Mutations in a minibinder against ribonuclease VapC

The target was ribonuclease VapC from the Terrabacteria group.

Target sequence: MWRHSSARRRGRVHPGGARVQERFLNDYVVVDASLAFKWLVTEVHTDEANNLGRLWNSRGIRVAAPYLMPVELTNALHQRVVRGELTVAAATRRLESLLSSGLELHQPPHIYGRAMALARKLGQGATYDAHYLALAETLGCELWTADGRFYRAVHPVVERVRWVGETAARG

Starting minibinder sequence: MPPSAGLYHMILLNQMREADDPDDFDRLKEELREFASENSAEISDELRSRIDRIFAMDRGDLRGMSEDAFLELLAAQ

Backbone model:
């Protein structure tokens, strides 16, 4: 589950400087829980994830996710709580901060069946990652993940799947 | 305001807290100042108040802040 088109269609060519008035078109990226987690808990690739967030803000890109993302993110934070690395209060507030940040949750009904079709096509044993991909297809945009295994498995045939570790930028 | 501005604000606060280099902290603080200036008509009174509190802090203040106090800053919208 996530959405939408890079460079989609409100992006008309402008006479003169009119492009400034159209900066905030419906360009999207989809992020999964593995990437969103990097914003909430400092670990490997957090710098790259932060740089992507800065870039997307500067370009007026809308960040989207399916309903599955908060569920997976809650579980990842809870594992840190169980390990004693975060308190319940800290995990809860970090999650709420992200969910109130303007990140968009999109869940069009057709993505469930599409996720099953994608998982079958790509030889995936579960549909969780495919929900994110189905949304990115729907929105015509990239899916950014911090899961290198998923990326390596699907990027050769699904170029819209991008990995946080492929960015060369260092803050 | 850009549609990802709230996410950007959250990211900036986290980066400022984690900054090891005082020059990076000062740069991030200036980014926050520019954000506040560019969006001054659109920022809620609550968010403006929290940004003003951050401007009064140095790097040691933010890094030494309790988790509960930092969570209070992250709750700003």
């Amino acid at each position: 589950m996530w959405r939408h088109s890079s460079a989609r269609r409100r992006g008309r060519v402008h006479p003169g400087g009119a492009r400034v008035q159209e900066r905030f078109l419906n360009d999207y990226v989809v992020v999964d829980a593995s990437l969103a987690f990097k914003w909430l808990v400092t670990e490997v690739h957090t710098d790259e994830a932060n740089n992507l967030g800065r870039l997307w803000n500067s370009r007026g890109i809308r960040v989207a996710a399916p309903y599955l993302m908060p569920v997976e993110l809650t579980n990842a934070l809870h594992q840190r709580v169980v390990r004693g690395e975060l308190t319940v209060a800290a995990a809860t507030r970090r999650l709420e901060s992200l969910l109130s940040s303007g990140l968009e949750l999109h869940q069009p009904p057709h993505i469930y069946g599409r996720a099953m079709a994608l998982a079958r096509k790509l030889g995936q044993g579960a549909t969780y990652d495919a929900h994110y991909l189905a949304l990115a297809e729907t929105l015509g945009c990239e899916l950014w993940t911090a899961d290198g295994r998923f990326y390596r498995a699907v990027h050769p045939v699904v170029e819209r799947v991008r990995w946080v570790g492929e960015t060369a930028a260092r803050g | 305001m850009p549609p990802s501005a709230g996410l950007y604000h959250m990211i900036l606060l986290n980066q400022m807290r984690e900054a090891d280099d005082p020059d990076d902290f000062d740069r991030l603080k200036e980014e926050l100042r520019e954000f506040a200036s560019e969006n001054s008509a659109e920022i809620s009174d609550e968010l403006r108040s929290r940004i003003d509190r951050i401007f009064a802090m140095d790097r040691g203040d933010l890094r030494g802040m309790s988790e509960d106090a930092f969570l209070e800053l992250l709750a700003a919208q």

All structures here were computed, and each reported effect rests on a score for the predicted interface, with nothing measured.

The first mutant, I11V, came out far behind the starting design in the prediction. I11, in the binder's first helix, had rested against target W39 and N50. With valine, the binder could not be placed reliably. Valine keeps the branching of isoleucine but is one carbon smaller, so the extra reach probably mattered. The starting design remained the incumbent, the best design so far.

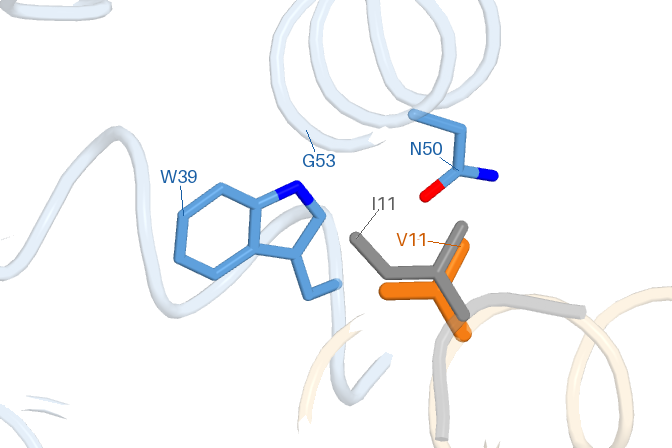
I11V beside target W39, N50 and G53, with the old side chain gray, the new one orange and target residues blue. These views use one predicted model apiece and draw its polar contacts as dashes; the text counts only contacts that most of the models share.

L71A, in the binder's fifth helix, scored about level with the incumbent. Leucine had touched target A90 and R93, whereas alanine touched only R93, and the binder shifted its pose. The larger side chain seemed dispensable, but the mutation was not adopted.

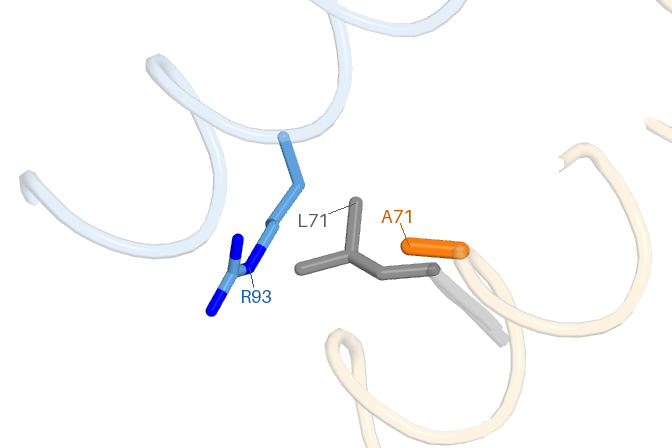
L71A near target R93, with the old binder laid onto the new pose.

Pairing I11V with E31Q gave lower predicted affinity. Valine still met target W39 and N50, but E31, in the second helix, lost its salt bridge to target R54 on becoming a neutral amide. Binder Q15 also left target N50, while binder E67 gained a contact with target R93. These contacts do not explain why the pair suffered less than I11V alone.

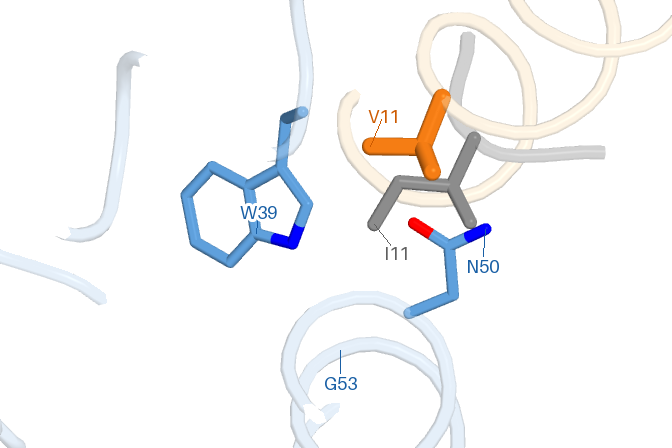
I11V with target W39, N50 and G53.

The double mutant I11S and L74T was inferior by the score. Both mutations put small hydroxyl-bearing residues in place of hydrophobic ones, and no dependable pose emerged. Binder L74, in the fifth helix, had only grazed target S97, so lost packing against target W39 seemed the likelier cause, though the two effects were not separated.

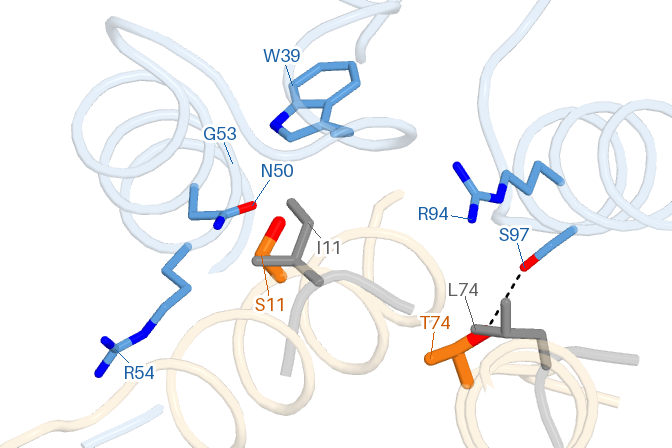
I11S and L74T among target W39, N50, G53, R54, R94 and S97.

With L7Y, predicted affinity was much lower. L7, in the first helix, had lain against target W39 and V63 while its backbone hydrogen-bonded to that of target S101. The mutant's placement was uncertain, perhaps because a rigid ring with a polar tip did not fit this hydrophobic site.

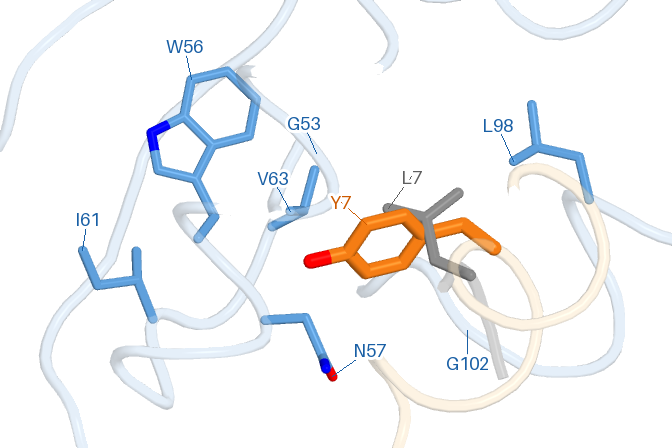
L7Y amid target residues including W56, N57, V63 and L98.

S4L came out ahead in the prediction and became the incumbent. In the loop before the first helix, serine had made a hydrogen bond to the backbone of target I61. Leucine gave that up and settled against target W56, N57 and V63, suggesting that covering this largely nonpolar patch was worth more than the polar bond. Binder G6 gained a backbone hydrogen bond to target S101, and other contacts rearranged, with binder L7 leaving target V63 and binder M10 leaving target L40.

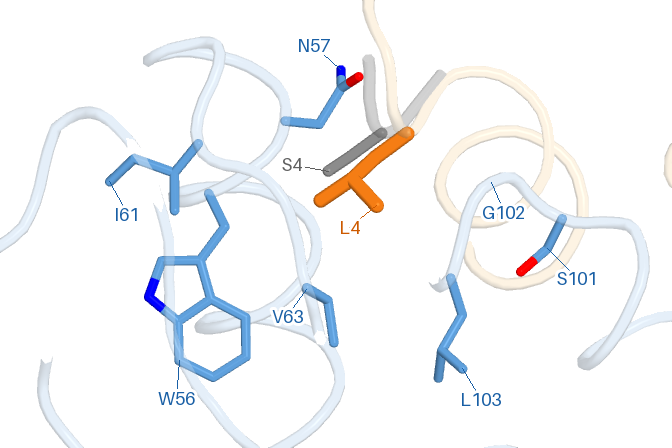
S4L with target residues including W56, N57, I61 and V63.

On this new background, L7T was far inferior by the score. Leucine had still supplied the contact with target W39 and the backbone bond to target S101, and with threonine the model found no convincing arrangement. Threonine is shorter, more polar and less suited to a helix. Taken with the tyrosine result, this pointed to a site fitted closely to leucine's shape.

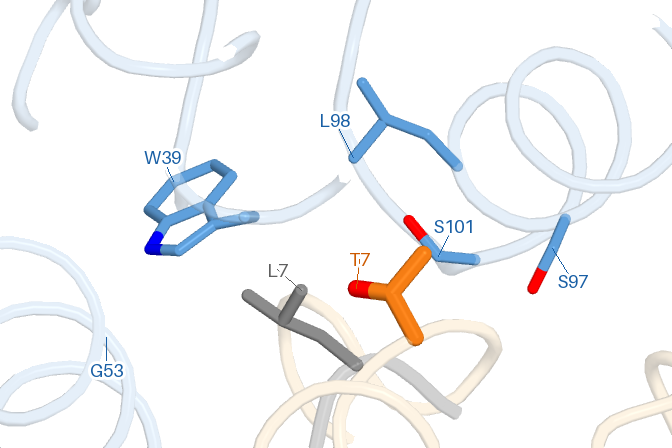
L7T near target W39, G53, S97, L98 and S101.

L7Y together with L74W fell far behind in the prediction. The two leucines had contacted target W39 and R94, respectively, and their aromatic replacements left the pose unresolved. Since L7Y had been very damaging alone, this mutant said little about tryptophan at position 74.

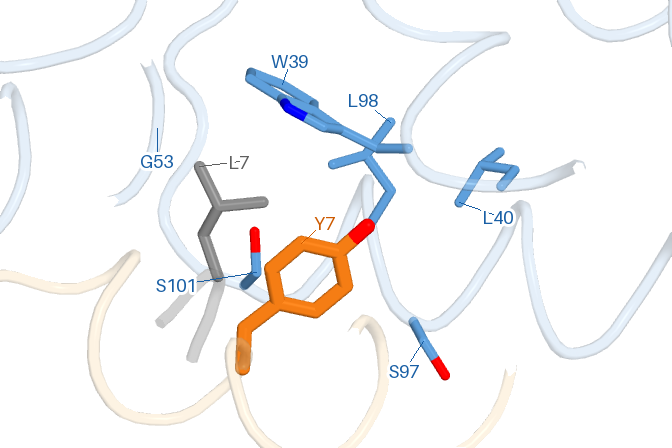
L7Y surrounded by target residues including W39, L40, L98 and S101.

The combination of D24E and L71A was superior by the score, and both mutations were carried forward with S4L. Binder residue 24, in the second helix, had no stable target contact in either form. Alanine at 71 kept target A90 but released R93 and R94, and binder D68 gained a hydrogen bond to target T87. A smaller side chain may have let the fifth helix seat differently. However, L71A had made no difference on the starting design and D24E was never tested alone, so neither could be given the credit.

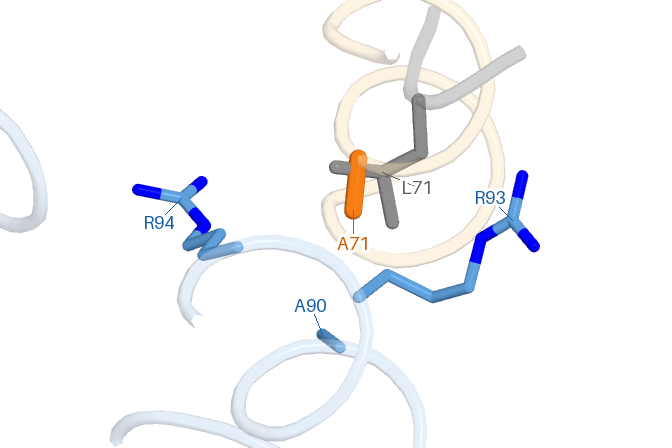
L71A beside target A90, R93 and R94.

Predicted affinity was much lower for G6L with A75H. In the first helix, leucine at 6 touched target S101 but lacked the backbone hydrogen bond that glycine had made to it. In the closing loop, histidine at 75 preserved a backbone bond to target S97 and added a contact with target R93. A side chain at 6 may have kept the two backbones apart, although the histidine could also have contributed.

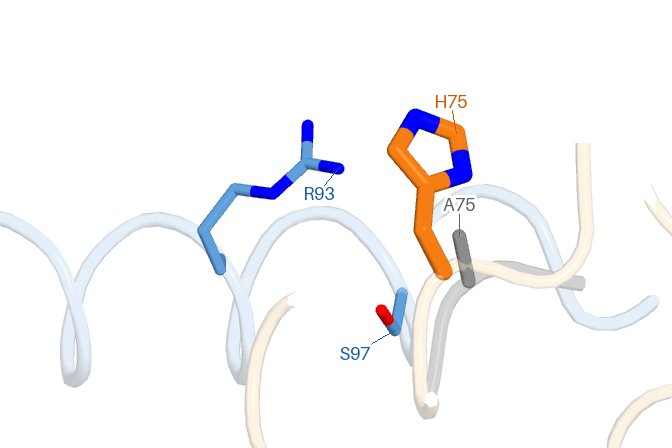
A75H with target R93 and S97.

E72D left the score essentially unchanged and was not retained. Glutamate, in the fifth helix, had only brushed target R93, while the shorter aspartate formed a salt bridge with it. An ion pair can add little, because both charges give up favorable interactions with water to form it.

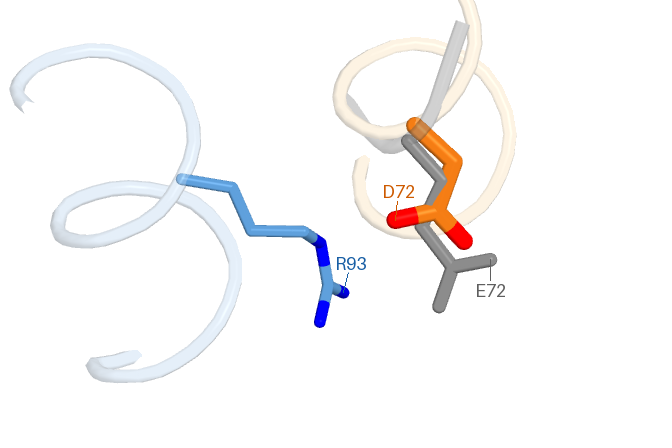
E72D next to target R93.

The mutant carrying P3D and E72A came out far behind in the prediction. Binder P3, in the opening loop, had sat against target G60 and R62, and binder E72 had lain near target R93. No trustworthy pose remained. Losing proline's rigid, nonpolar ring may have loosened the loop, but removing a negative charge near an arginine was another possible cost.

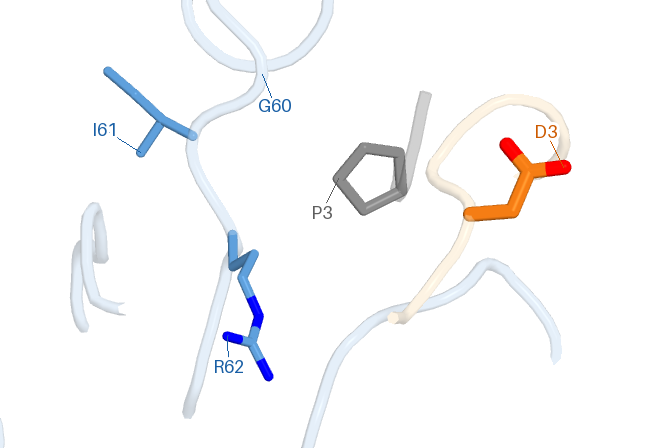
P3D beside target G60, I61 and R62.

G6N plus I11D proved far inferior by the score. Binder G6 had shared a backbone bond with target S101, and binder I11 had nestled among target W39, N50, G53 and R54. The mutant could not be positioned with confidence. Burying a carboxylate in place of a hydrocarbon is usually costly, and asparagine may have crowded the glycine site, so either mutation could have been responsible.

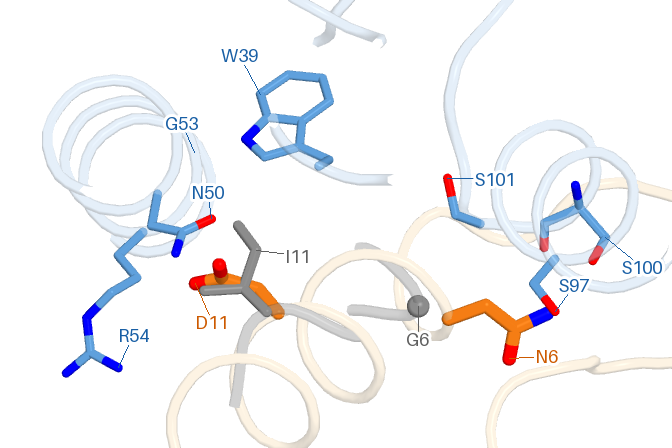
I11D and G6N laid onto the earlier design's pose, with target residues including W39, N50, G53 and S101.

F70L, in the fifth helix, lowered predicted affinity sharply. Phenylalanine had made only marginal contact with target R94, yet without it the pose became uncertain. The interface contacts do not account for this, and the ring may instead have supported the binder's own fold.

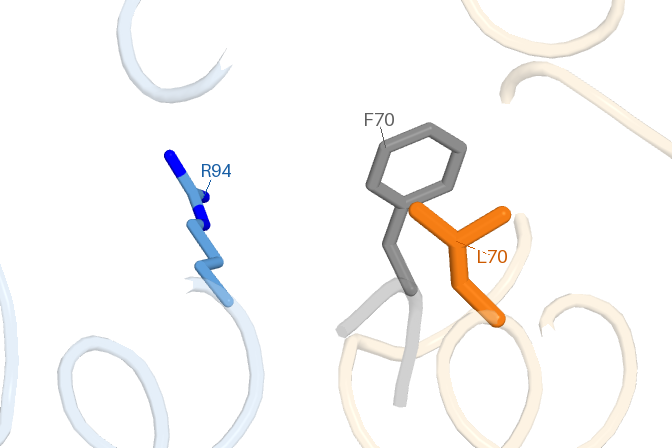
F70L near target R94.

E18F came out behind the incumbent in the prediction. Glutamate, in the first helix, had leaned on T42 in a target loop, which phenylalanine scarcely touched. The ring was probably left exposed, adding hydrophobic surface with little to cover.

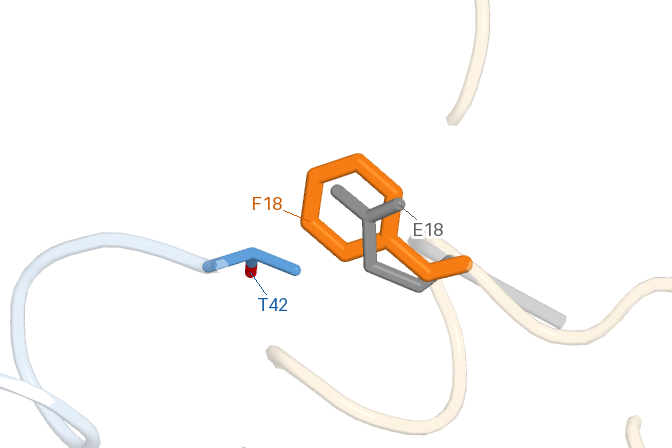
E18F with target T42.

Introducing N14Y and L74Y made the design far inferior by the score. N14, in the first helix, had hydrogen-bonded to the backbone of target W39, while L74 had lightly touched target R94 and S97. The tyrosine mutant had no well-defined placement. A bulky phenol would be unlikely to reproduce the compact amide's bond, but every mutant altered at 74 had also fallen behind, so the cause stayed open.

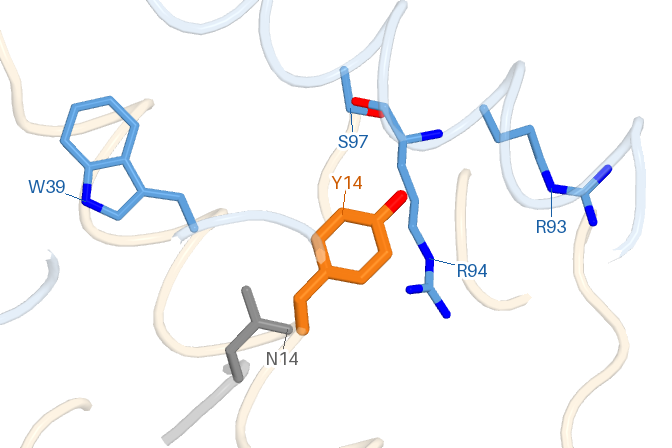
N14Y among target W39, R93, R94 and S97.

For Y8W with E31L, predicted affinity was far lower. Y8, in the first helix, had lain along target R54 and N57, and binder E31 had paired with the charge of that same arginine. The model gave no reliable complex. Enlarging the ring and removing the acid changed two partners of R54 at once, which plausibly upset that region.

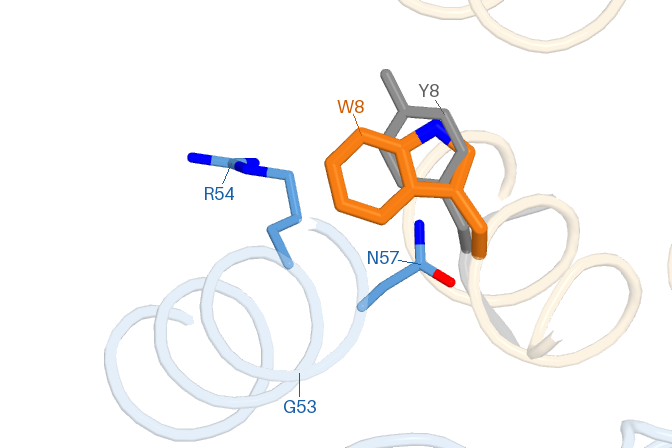
Y8W near target G53, R54 and N57.

Q15E gave higher predicted affinity and was kept. This first-helix residue held its contact with target N50, while its hydrogen bond to target R54 became a salt bridge. Glutamate is nearly the same shape as glutamine, so it probably added attraction at little steric cost, joining binder E31 around the arginine. Binder A5 also gained a backbone hydrogen bond to target N57, and binder I11 lost contact with target R54.

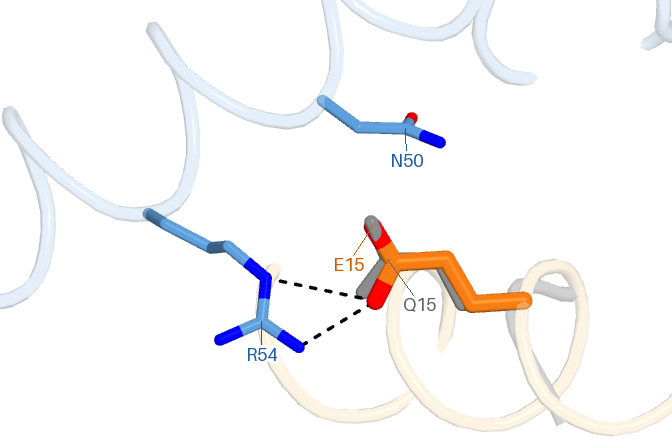
Q15E beside target N50 and R54.

The best design overall carried S4L, Q15E, D24E and L71A. It came out far ahead of the starting design in the prediction, with a confidently modelled interface.

Final sequence: MPPLAGLYHMILLNEMREADDPDEFDRLKEELREFASENSAEISDELRSRIDRIFAMDRGDLRGMSEDAFAELLAAQ

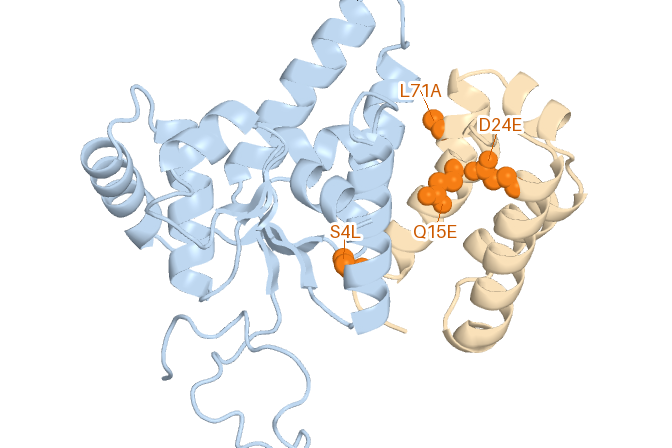
The whole final complex, with the target pale blue, the binder pale orange and the side chains that differ from the start as orange spheres.

For this target, the predictions favored a binder anchored by its first helix and the preceding loop. Well-fitted aliphatic side chains appeared central: leucine at 4 against target W56 and V63, and leucine at 7 and isoleucine at 11 against target W39. Target R54 was best served by glutamates at binder positions 15 and 31, with tyrosine at 8 alongside. Binder P3, G6 and N14 supplied loop packing and hydrogen bonds to the target backbone, although the case for keeping them, like that for Y8 and E31, came only from double mutants.

The fifth helix offered acidic E67 and E72 to target R94 and R93. It tolerated alanine at 71 and either acid at 72, but strongly preferred phenylalanine to leucine at 70. The predictions argued against shrinking residue 11 or making it polar, against tyrosine or threonine at 7, and against phenylalanine at 18. Added hydrophobic bulk helped at position 4, where the target had a nonpolar patch to receive it.